The target is a CSD domain-containing protein from Bradyrhizobium.

Target sequence: MIASGRVSWFKLDKKFGFVELGEGLGDAFLHVSVLKAAGYVTLPGGTTIRVRLETQADRRRVVEIIEIDTSTALEGEPEPIKRKNAE

Starting nanobody binder, numbered sequentially along the chain: QVQLVESGGGLVQAGGSLRLSCAASGNLDNVANMGWYRQTPGSQRELVATILRIDGSWAGNTNYVDSVKGRFTISGDNAKNTVYLQMSSLKPEDTAVYYCNLMRLISDSGDLAFYWGQGTQVTVSS

This is the structural model for those sequences.
Amino acid sequence: MIASGRVSWFKLDKKFGFVELGEGLGDAFLHVSVLKAAGYVTLPGGTTIRVRLETQADRRRVVEIIEIDTSTALEGEPEPIKRKNAE
Amino acid sequence: QVQLVESGGGLVQAGGSLRLSCAASGNLDNVANMGWYRQTPGSQRELVATILRIDGSWAGNTNYVDSVKGRFTISGDNAKNTVYLQMSSLKPEDTAVYYCNLMRLISDSGDLAFYWGQGTQVTVSS
């Protein structure tokens, strides 16, 4: 399932975060390995992303990041991030 | 290896309030979040609310299904490994078995374990 969401929170020292999904879908677990596959080590809260989801035990997790838009990131200090798919 | 015990369900009239509790015990290493789900006969369990757990603390990042926003509040007690669901302005449509869920990260590669409580019945009469 493909959905859009916003990064609620990501903490690199814990190696995971969550994406807030729209349309009342709740949240999705996001592991650092999925970010690294997309060329990032972390993302600021508020970042808009388009993701592929999998449901496991009635909980959602991100299995692939399709698009990232950091222009919606909340104010603060964005982590220095190596961007692969700016296009 | 994780146990969840829900309590606080019951019968309440529409417009009333209830507070559900979910106490967690066992191996609580790397808990990512906890949440409340509900189920009516013949349906899948569906999300009600979730709350993040970071460094042994409830971080306050919460998510709700649209139908309960403004009426339900999820919170946690750091000292008791317990989350609560404060339900207000209850409607007959909120009648369901409410389940607590706990998600743990169990590997460096992102593997997860999930635990469910036994459920507690909430019945809202008109």

All structures and binding changes described here are computational predictions, not experimental observations.

## Variant 1

Problem: If the binder's glycine 110 were changed to valine, would predicted binding suffer?

Solution: Yes, severely. In the parent, meaning the best design so far, Gly110 of CDR3 hydrogen-bonds through its backbone to the target's His31 and Arg61. With valine, no reliable binding arrangement emerges. Its branched side chain may fit poorly or distort the loop. The starting design remains the parent.

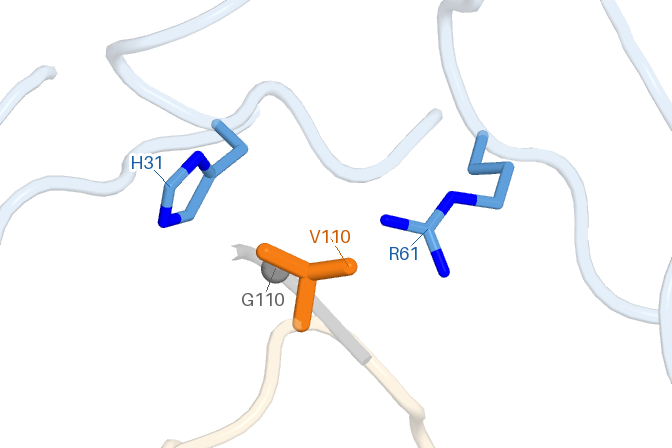
Glycine 110 to valine, with the old residue in gray, the new one in orange and the target's His31 and Arg61 in blue. The close-ups each come from a single predicted structure, whose polar contacts are dashed; the text counts only contacts that most of the models share.

## Variant 2

Problem: In the computational model, does changing the binder's phenylalanine 114 to methionine tighten or loosen the complex?

Solution: It loosens the modelled complex greatly. Phe114 in CDR3 rests against the target's Gln56, Ala57 and Arg59, whereas the methionine variant cannot be placed with confidence. Both side chains are hydrophobic, so the flat, rigid ring is probably what suits this surface. Phe114 stays.

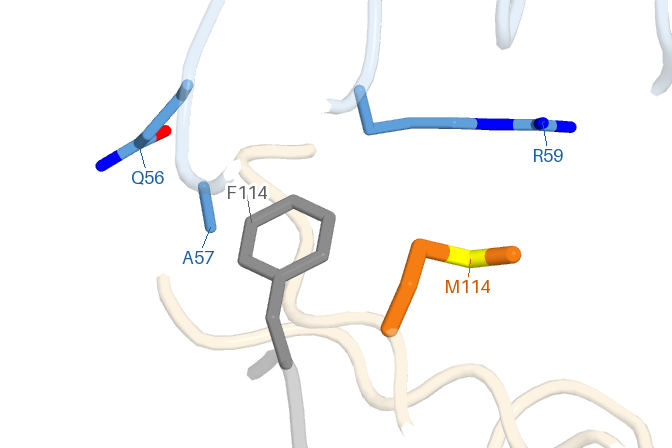
Phenylalanine 114 to methionine, beside the target's Gln56, Ala57 and Arg59.

## Variant 3

Problem: Evaluate the effect on affinity of changing the binder's leucine 28 to phenylalanine.

Solution: Predicted affinity increases. Neither residue at this CDR1 position keeps a lasting contact with the target, so the contacts do not explain the gain. An indirect effect on loop shape is one possibility. This variant becomes the parent.

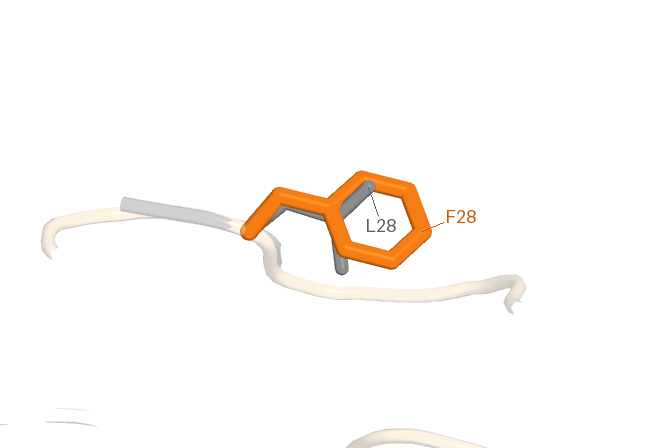
Leucine 28 to phenylalanine, with no target residue near enough to draw.

## Variant 4

Problem: Is the binder predicted to bind better with its leucine 52 changed to glutamine?

Solution: Yes, far better. Leu52 in CDR2 lies against the target's Trp9. Gln52 instead hydrogen-bonds to the target's Trp9 and Asp27 while leaning on its Phe18. An amide can both donate and accept hydrogen bonds, which probably suits this mixed aromatic and polar patch better than a hydrocarbon does.

Elsewhere, the binder's Tyr37 gains contacts with the target's Ala57 and Asp58, and binder Asp55 gains a salt bridge to target Lys11. Binder Leu47 leaves target Gly26, and binder Trp116 leaves target Ala57 and Arg59, so the benefit may involve a wider adjustment. Gln52 joins Phe28 in the new parent.

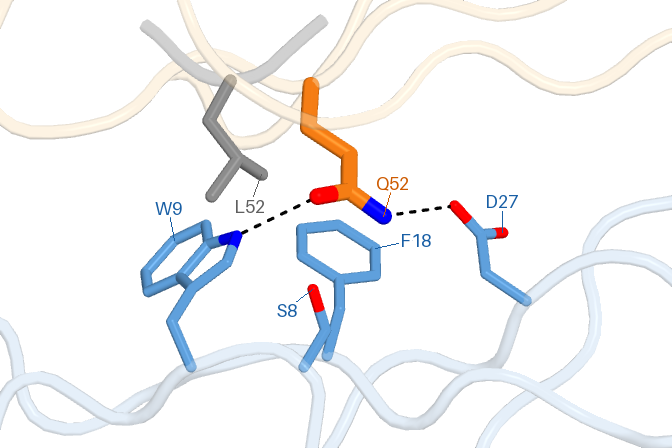
Leucine 52 to glutamine, among the target's Ser8, Trp9, Phe18 and Asp27.

## Variant 5

Problem: How does changing the binder's serine 109 to tyrosine alter predicted affinity?

Solution: It probably leaves it unchanged. Ser109 in CDR3 only grazes the target's His31 and Ser33, and the much larger tyrosine does no more. The binder's neighboring Asp108 loses its backbone hydrogen bond to target His31 at no evident cost. The parent is kept.

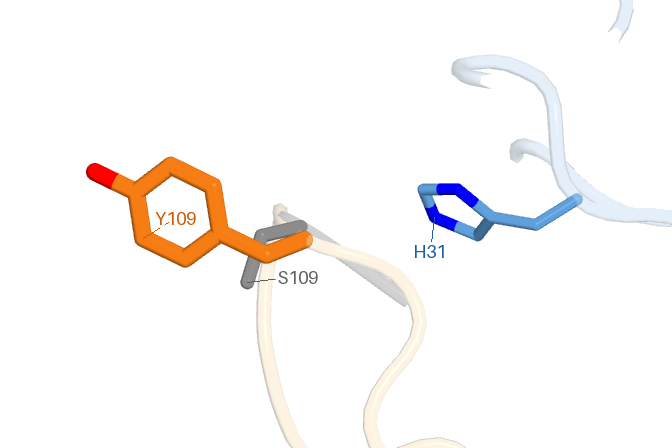
Serine 109 to tyrosine, near the target's His31.

## Variant 6

Problem: Can you tell whether predicted binding gets worse or better on changing the binder's leucine 112 to arginine?

Solution: Much worse, most likely. Leu112 in CDR3 nestles against the target's Phe29 and Arg61, and the arginine variant yields no dependable complex. A plausible reason is that it replaces a compact hydrophobic group with a long, positive one beside the target's already positive Arg61. Leu112 stays.

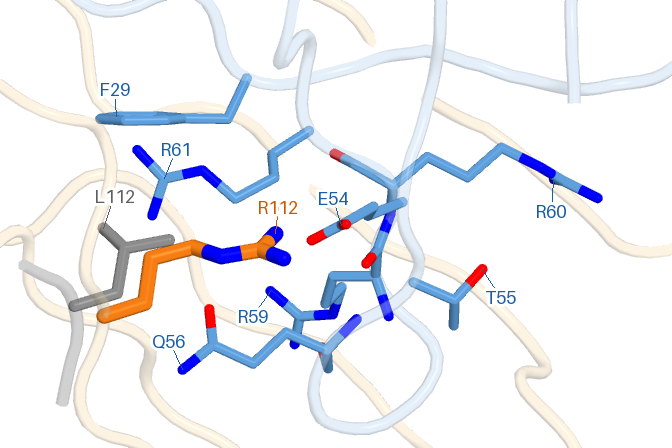
Leucine 112 to arginine, overlaid on the parent's pose, with target residues including Phe29, Gln56, Arg59 and Arg61.

## Variant 7

Problem: If the binder's alanine 32 were changed to aspartate, would binding suffer?

Solution: Yes, it is predicted to suffer badly. Ala32 in CDR1 sits against the target's Phe16, Phe18 and Phe29, of which aspartate keeps only Phe16. Burying a carboxylate among nonpolar rings is probably costly.

Other contacts shift too: the binder's Asn33 and Thr50 gain hydrogen bonds to target Asp27, while binder Tyr37 lets go of target Ala57 and Asp58, and binder Asn61 loses its bond to target Glu20. The new bonds evidently do not compensate, and Ala32 stays.

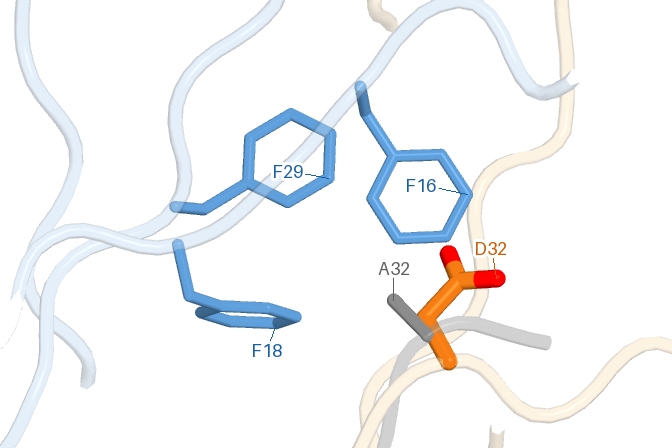
Alanine 32 to aspartate, with the target's Phe16, Phe18 and Phe29.

## Variant 8

Problem: Does changing the binder's asparagine 30 to glycine tighten or loosen the modelled complex?

Solution: Neither; it is essentially unchanged. Both residues at this CDR1 position merely brush the target's Phe16, suggesting that the side chain contributes little. Binder Tyr37 loses its packing against target Asp58 without apparent penalty. The change is not carried forward.

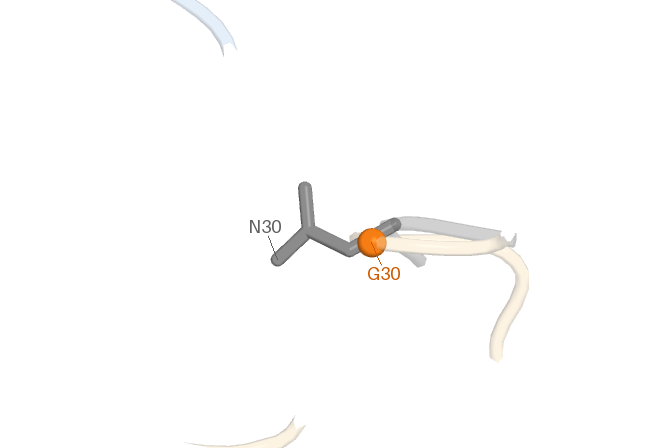
Asparagine 30 to glycine, with no target residue close enough to show.

## Variant 9

Problem: Evaluate the effect on affinity of changing the binder's glycine 35 to aspartate.

Solution: There is no discernible effect on predicted affinity. Gly35 in CDR1 hardly reaches the target's Arg59, whereas aspartate forms a salt bridge with it. However, binder Tyr37 loses its packing against that arginine and its hydrogen bond to the backbone of target Ala57. Gain and loss may cancel. The parent is kept.

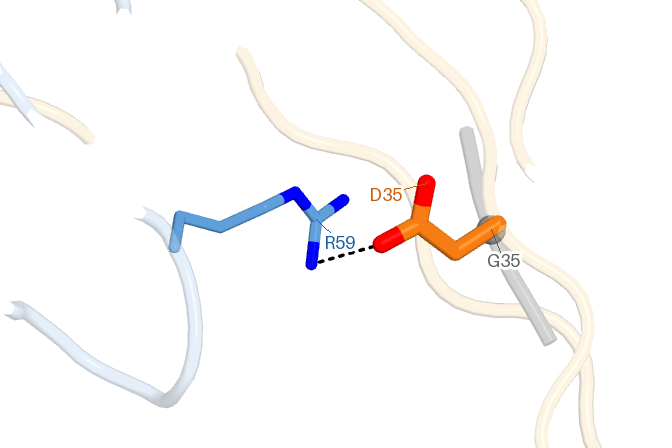
Glycine 35 to aspartate, beside the target's Arg59.

## Variant 10

Problem: Is the binder expected to bind better with its arginine 53 changed to tyrosine?

Solution: No, about the same. Arg53 in CDR2 makes only glancing contact with the target's Trp9 and Phe16, and tyrosine just skims Trp9. The position seems too peripheral for either a charge or a ring to count for much. Arg53 stays.

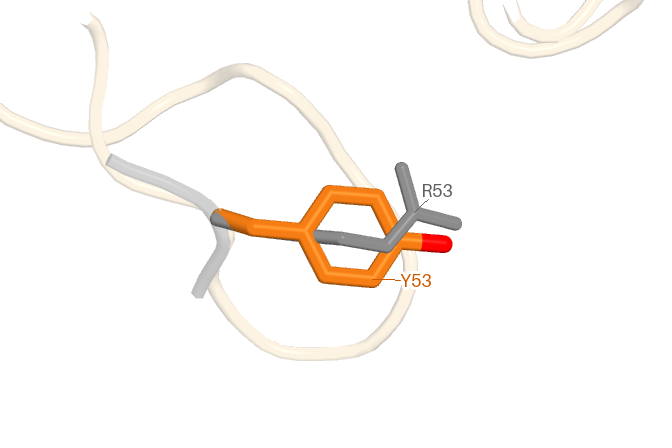
Arginine 53 to tyrosine, with no target residue within drawing range.

## Variant 11

Problem: How does changing the binder's serine 109 to threonine alter computed affinity?

Solution: It probably makes no difference. Threonine keeps the hydroxyl and adds a methyl group, yet contact with the target's His31 and Ser33 remains faint. Together with the tyrosine variant, this suggests a tolerant position where extra bulk finds little to grip. Ser109 stays.

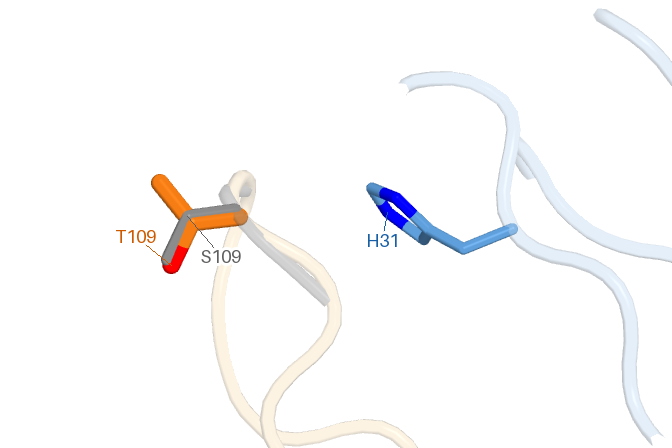
Serine 109 to threonine, near the target's His31.

## Variant 12

Problem: Does predicted binding get worse or better on changing the binder's glycine 110 to proline?

Solution: Most likely neither. Proline keeps the backbone hydrogen bond to the target's Arg61, and lies against its His31 where glycine hydrogen-bonds to it. Binder Asp108 also loses its backbone bond to that histidine. Glycine is therefore not essential here: proline's ring may suit the turn in a way that valine's branch does not, with new packing offsetting the lost bonds. The parent is kept.

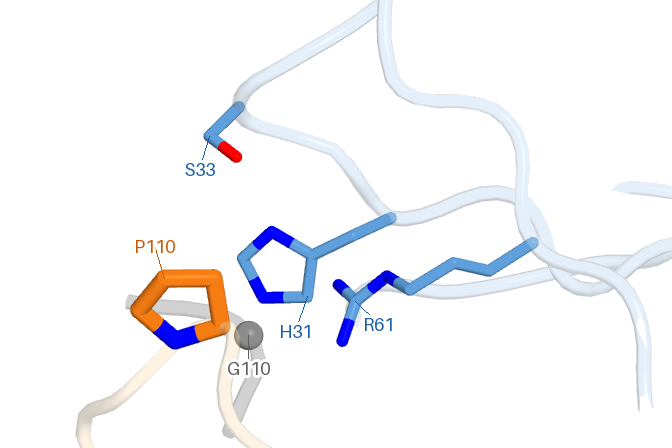
Glycine 110 to proline, with the target's His31, Ser33 and Arg61.

## Variant 13

Problem: If the binder's aspartate 55 were changed to glutamate, would binding suffer?

Solution: No, it is predicted to hold steady. Either acid at this CDR2 position rests against the target's Lys11 and forms a salt bridge with it, while lying near the target's negative Asp13. The longer chain preserves both the attraction and the likely repulsion. Asp55 stays.

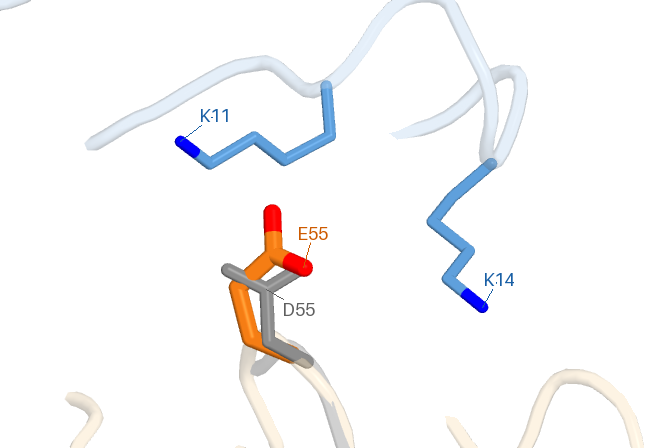
Aspartate 55 to glutamate, near the target's Lys11 and Lys14.

## Variant 14

Problem: In the model, does changing the binder's threonine 50 to serine tighten or loosen the complex?

Solution: Neither; the modelled complex is about as tight as before. With or without the methyl group, this CDR2 residue scarcely meets the target's Asp27 and Arg59. Binder Tyr37 moves its hydrogen bond from the backbone of target Ala57 to that of Asp58, apparently an even trade. Thr50 stays.

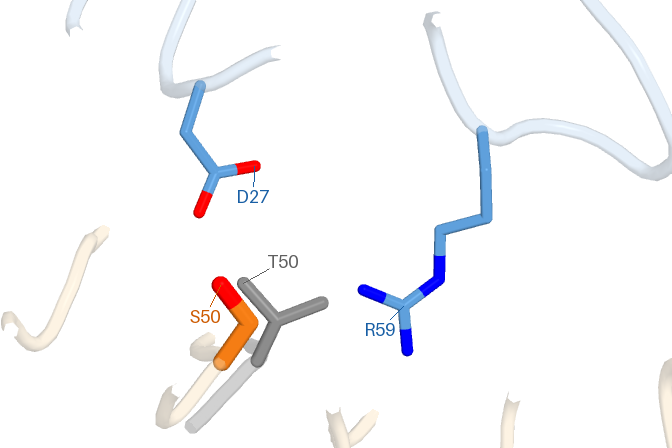
Threonine 50 to serine, with the target's Asp27 and Arg59.

## Variant 15

Problem: Evaluate the effect on affinity of changing the binder's asparagine 101 to isoleucine.

Solution: Predicted affinity decreases sharply. Asn101 in CDR3 hydrogen-bonds to the target's Arg59, and with isoleucine the binder finds no convincing position on the target. Beyond removing a hydrogen-bond partner, the change puts a branched, nonpolar group beside a charged one, which it may crowd or shield from water. Asn101 stays.

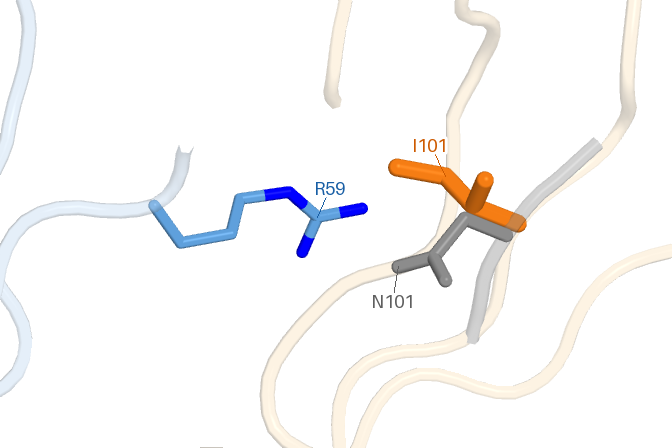
Asparagine 101 to isoleucine, overlaid on the parent's pose, beside the target's Arg59.

## Variant 16

Problem: Is the binder predicted to bind better with its aspartate 108 changed to glutamate?

Solution: No, about the same. Both acids at this CDR3 position form a salt bridge with the target's Lys15 and a backbone hydrogen bond to its His31. The flexible lysine probably accommodates either length. Binder Tyr37 loses its bond to the backbone of target Ala57 with little consequence. Asp108 stays.

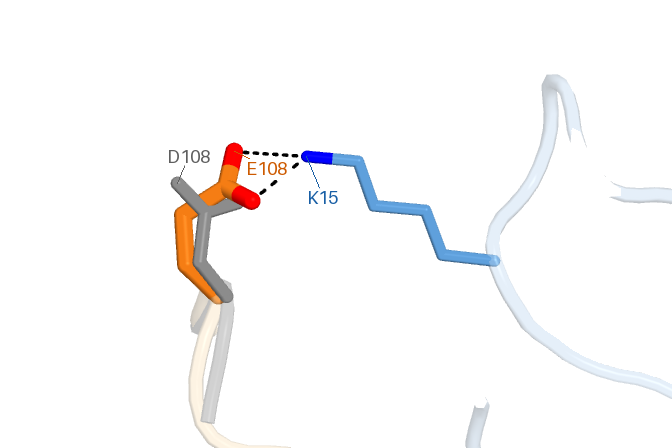
Aspartate 108 to glutamate, beside the target's Lys15.

## Variant 17

Problem: How does changing the binder's asparagine 33 to serine alter predicted affinity?

Solution: It probably raises it. Asn33 in CDR1 touches the target's Phe18 and hydrogen-bonds to its Arg59; serine keeps only the hydrogen bond. The binder's Tyr37 and Asn101 lose their bonds to that arginine, and Tyr37 also loses its bond to target Ala57.

These losses do not explain an improvement, although a smaller side chain might ease crowding. They also suggest that the setback with isoleucine at binder position 101 involves more than a missing hydrogen bond. This variant becomes the parent.

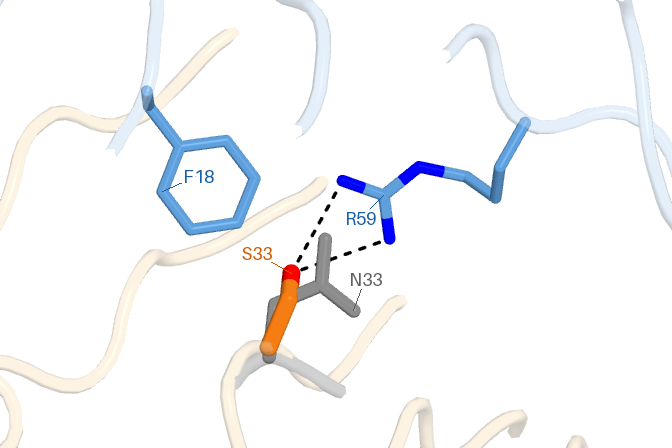
Asparagine 33 to serine, with the target's Phe18 and Arg59.

## Variant 18

Problem: With serine now at binder position 33, does predicted binding get worse or better on changing asparagine 30 to glycine?

Solution: Most likely neither. The binder's Asn30 has no persistent target contact in this parent, and glycine only grazes the target's Phe16. As in variant 8, the side chain appears dispensable. The parent is kept.

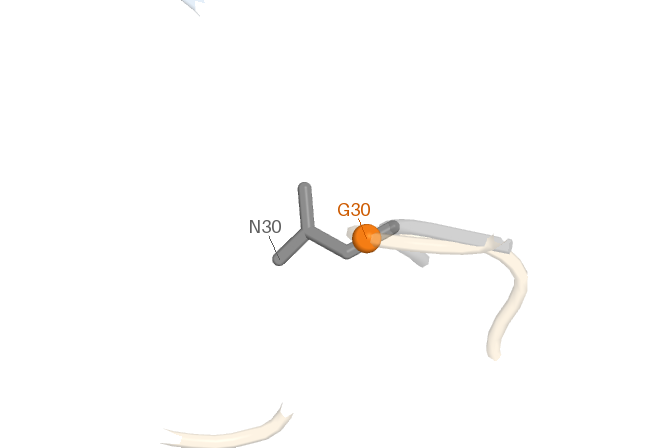
Asparagine 30 to glycine, with no target residue near enough to include.

## What the predictions favor

The best design changes leucine 28 to phenylalanine, asparagine 33 to serine and leucine 52 to glutamine. It is predicted to bind far better than the starting binder, and its interface is modelled with confidence.

Final sequence: QVQLVESGGGLVQAGGSLRLSCAASGNFDNVASMGWYRQTPGSQRELVATIQRIDGSWAGNTNYVDSVKGRFTISGDNAKNTVYLQMSSLKPEDTAVYYCNLMRLISDSGDLAFYWGQGTQVTVSS

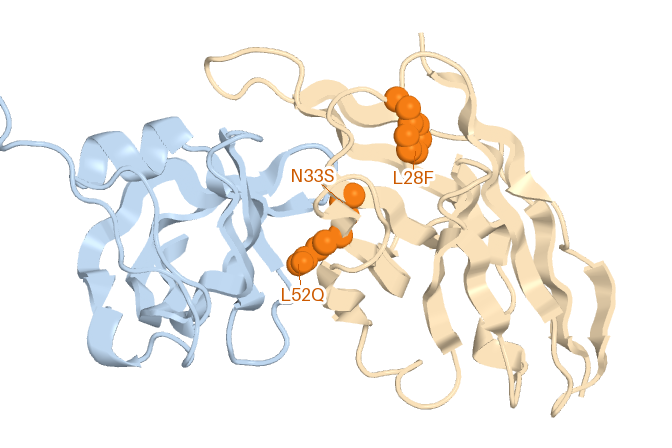
The final complex, with the target in pale blue, the binder in pale orange and the side chains that differ from the start as orange spheres.

The predictions favor nonpolar cover for the target's aromatic patch of Phe16, Phe18 and Phe29, supplied by the binder's small Ala32 together with Met103 and Leu112. They also favor an aromatic ring at binder position 114, against the target's Gln56, Ala57 and Arg59.

Around this core, polar side chains are preferred: glutamine at binder position 52, which in the final complex hydrogen-bonds to the target's Trp9, Glu20 and Asp27, and the binder's compact Ser33 and Asn101 near target Arg59. Either acid serves at binder positions 55 and 108, opposite the target's Lys11 and Lys15. Glycine or proline suits binder position 110, and phenylalanine at 28 helps without steady contact. The changes tried at binder positions 30, 35, 50, 53 and 109 make little difference, even when one adds a salt bridge.

In the binder, the predictions argue against aspartate at 32, arginine at 112, isoleucine at 101, valine at 110 and methionine at 114. The likely lessons are to keep charge off the target's phenylalanines, keep nonpolar bulk away from the charged end of its Arg59, and preserve the close fit of CDR3.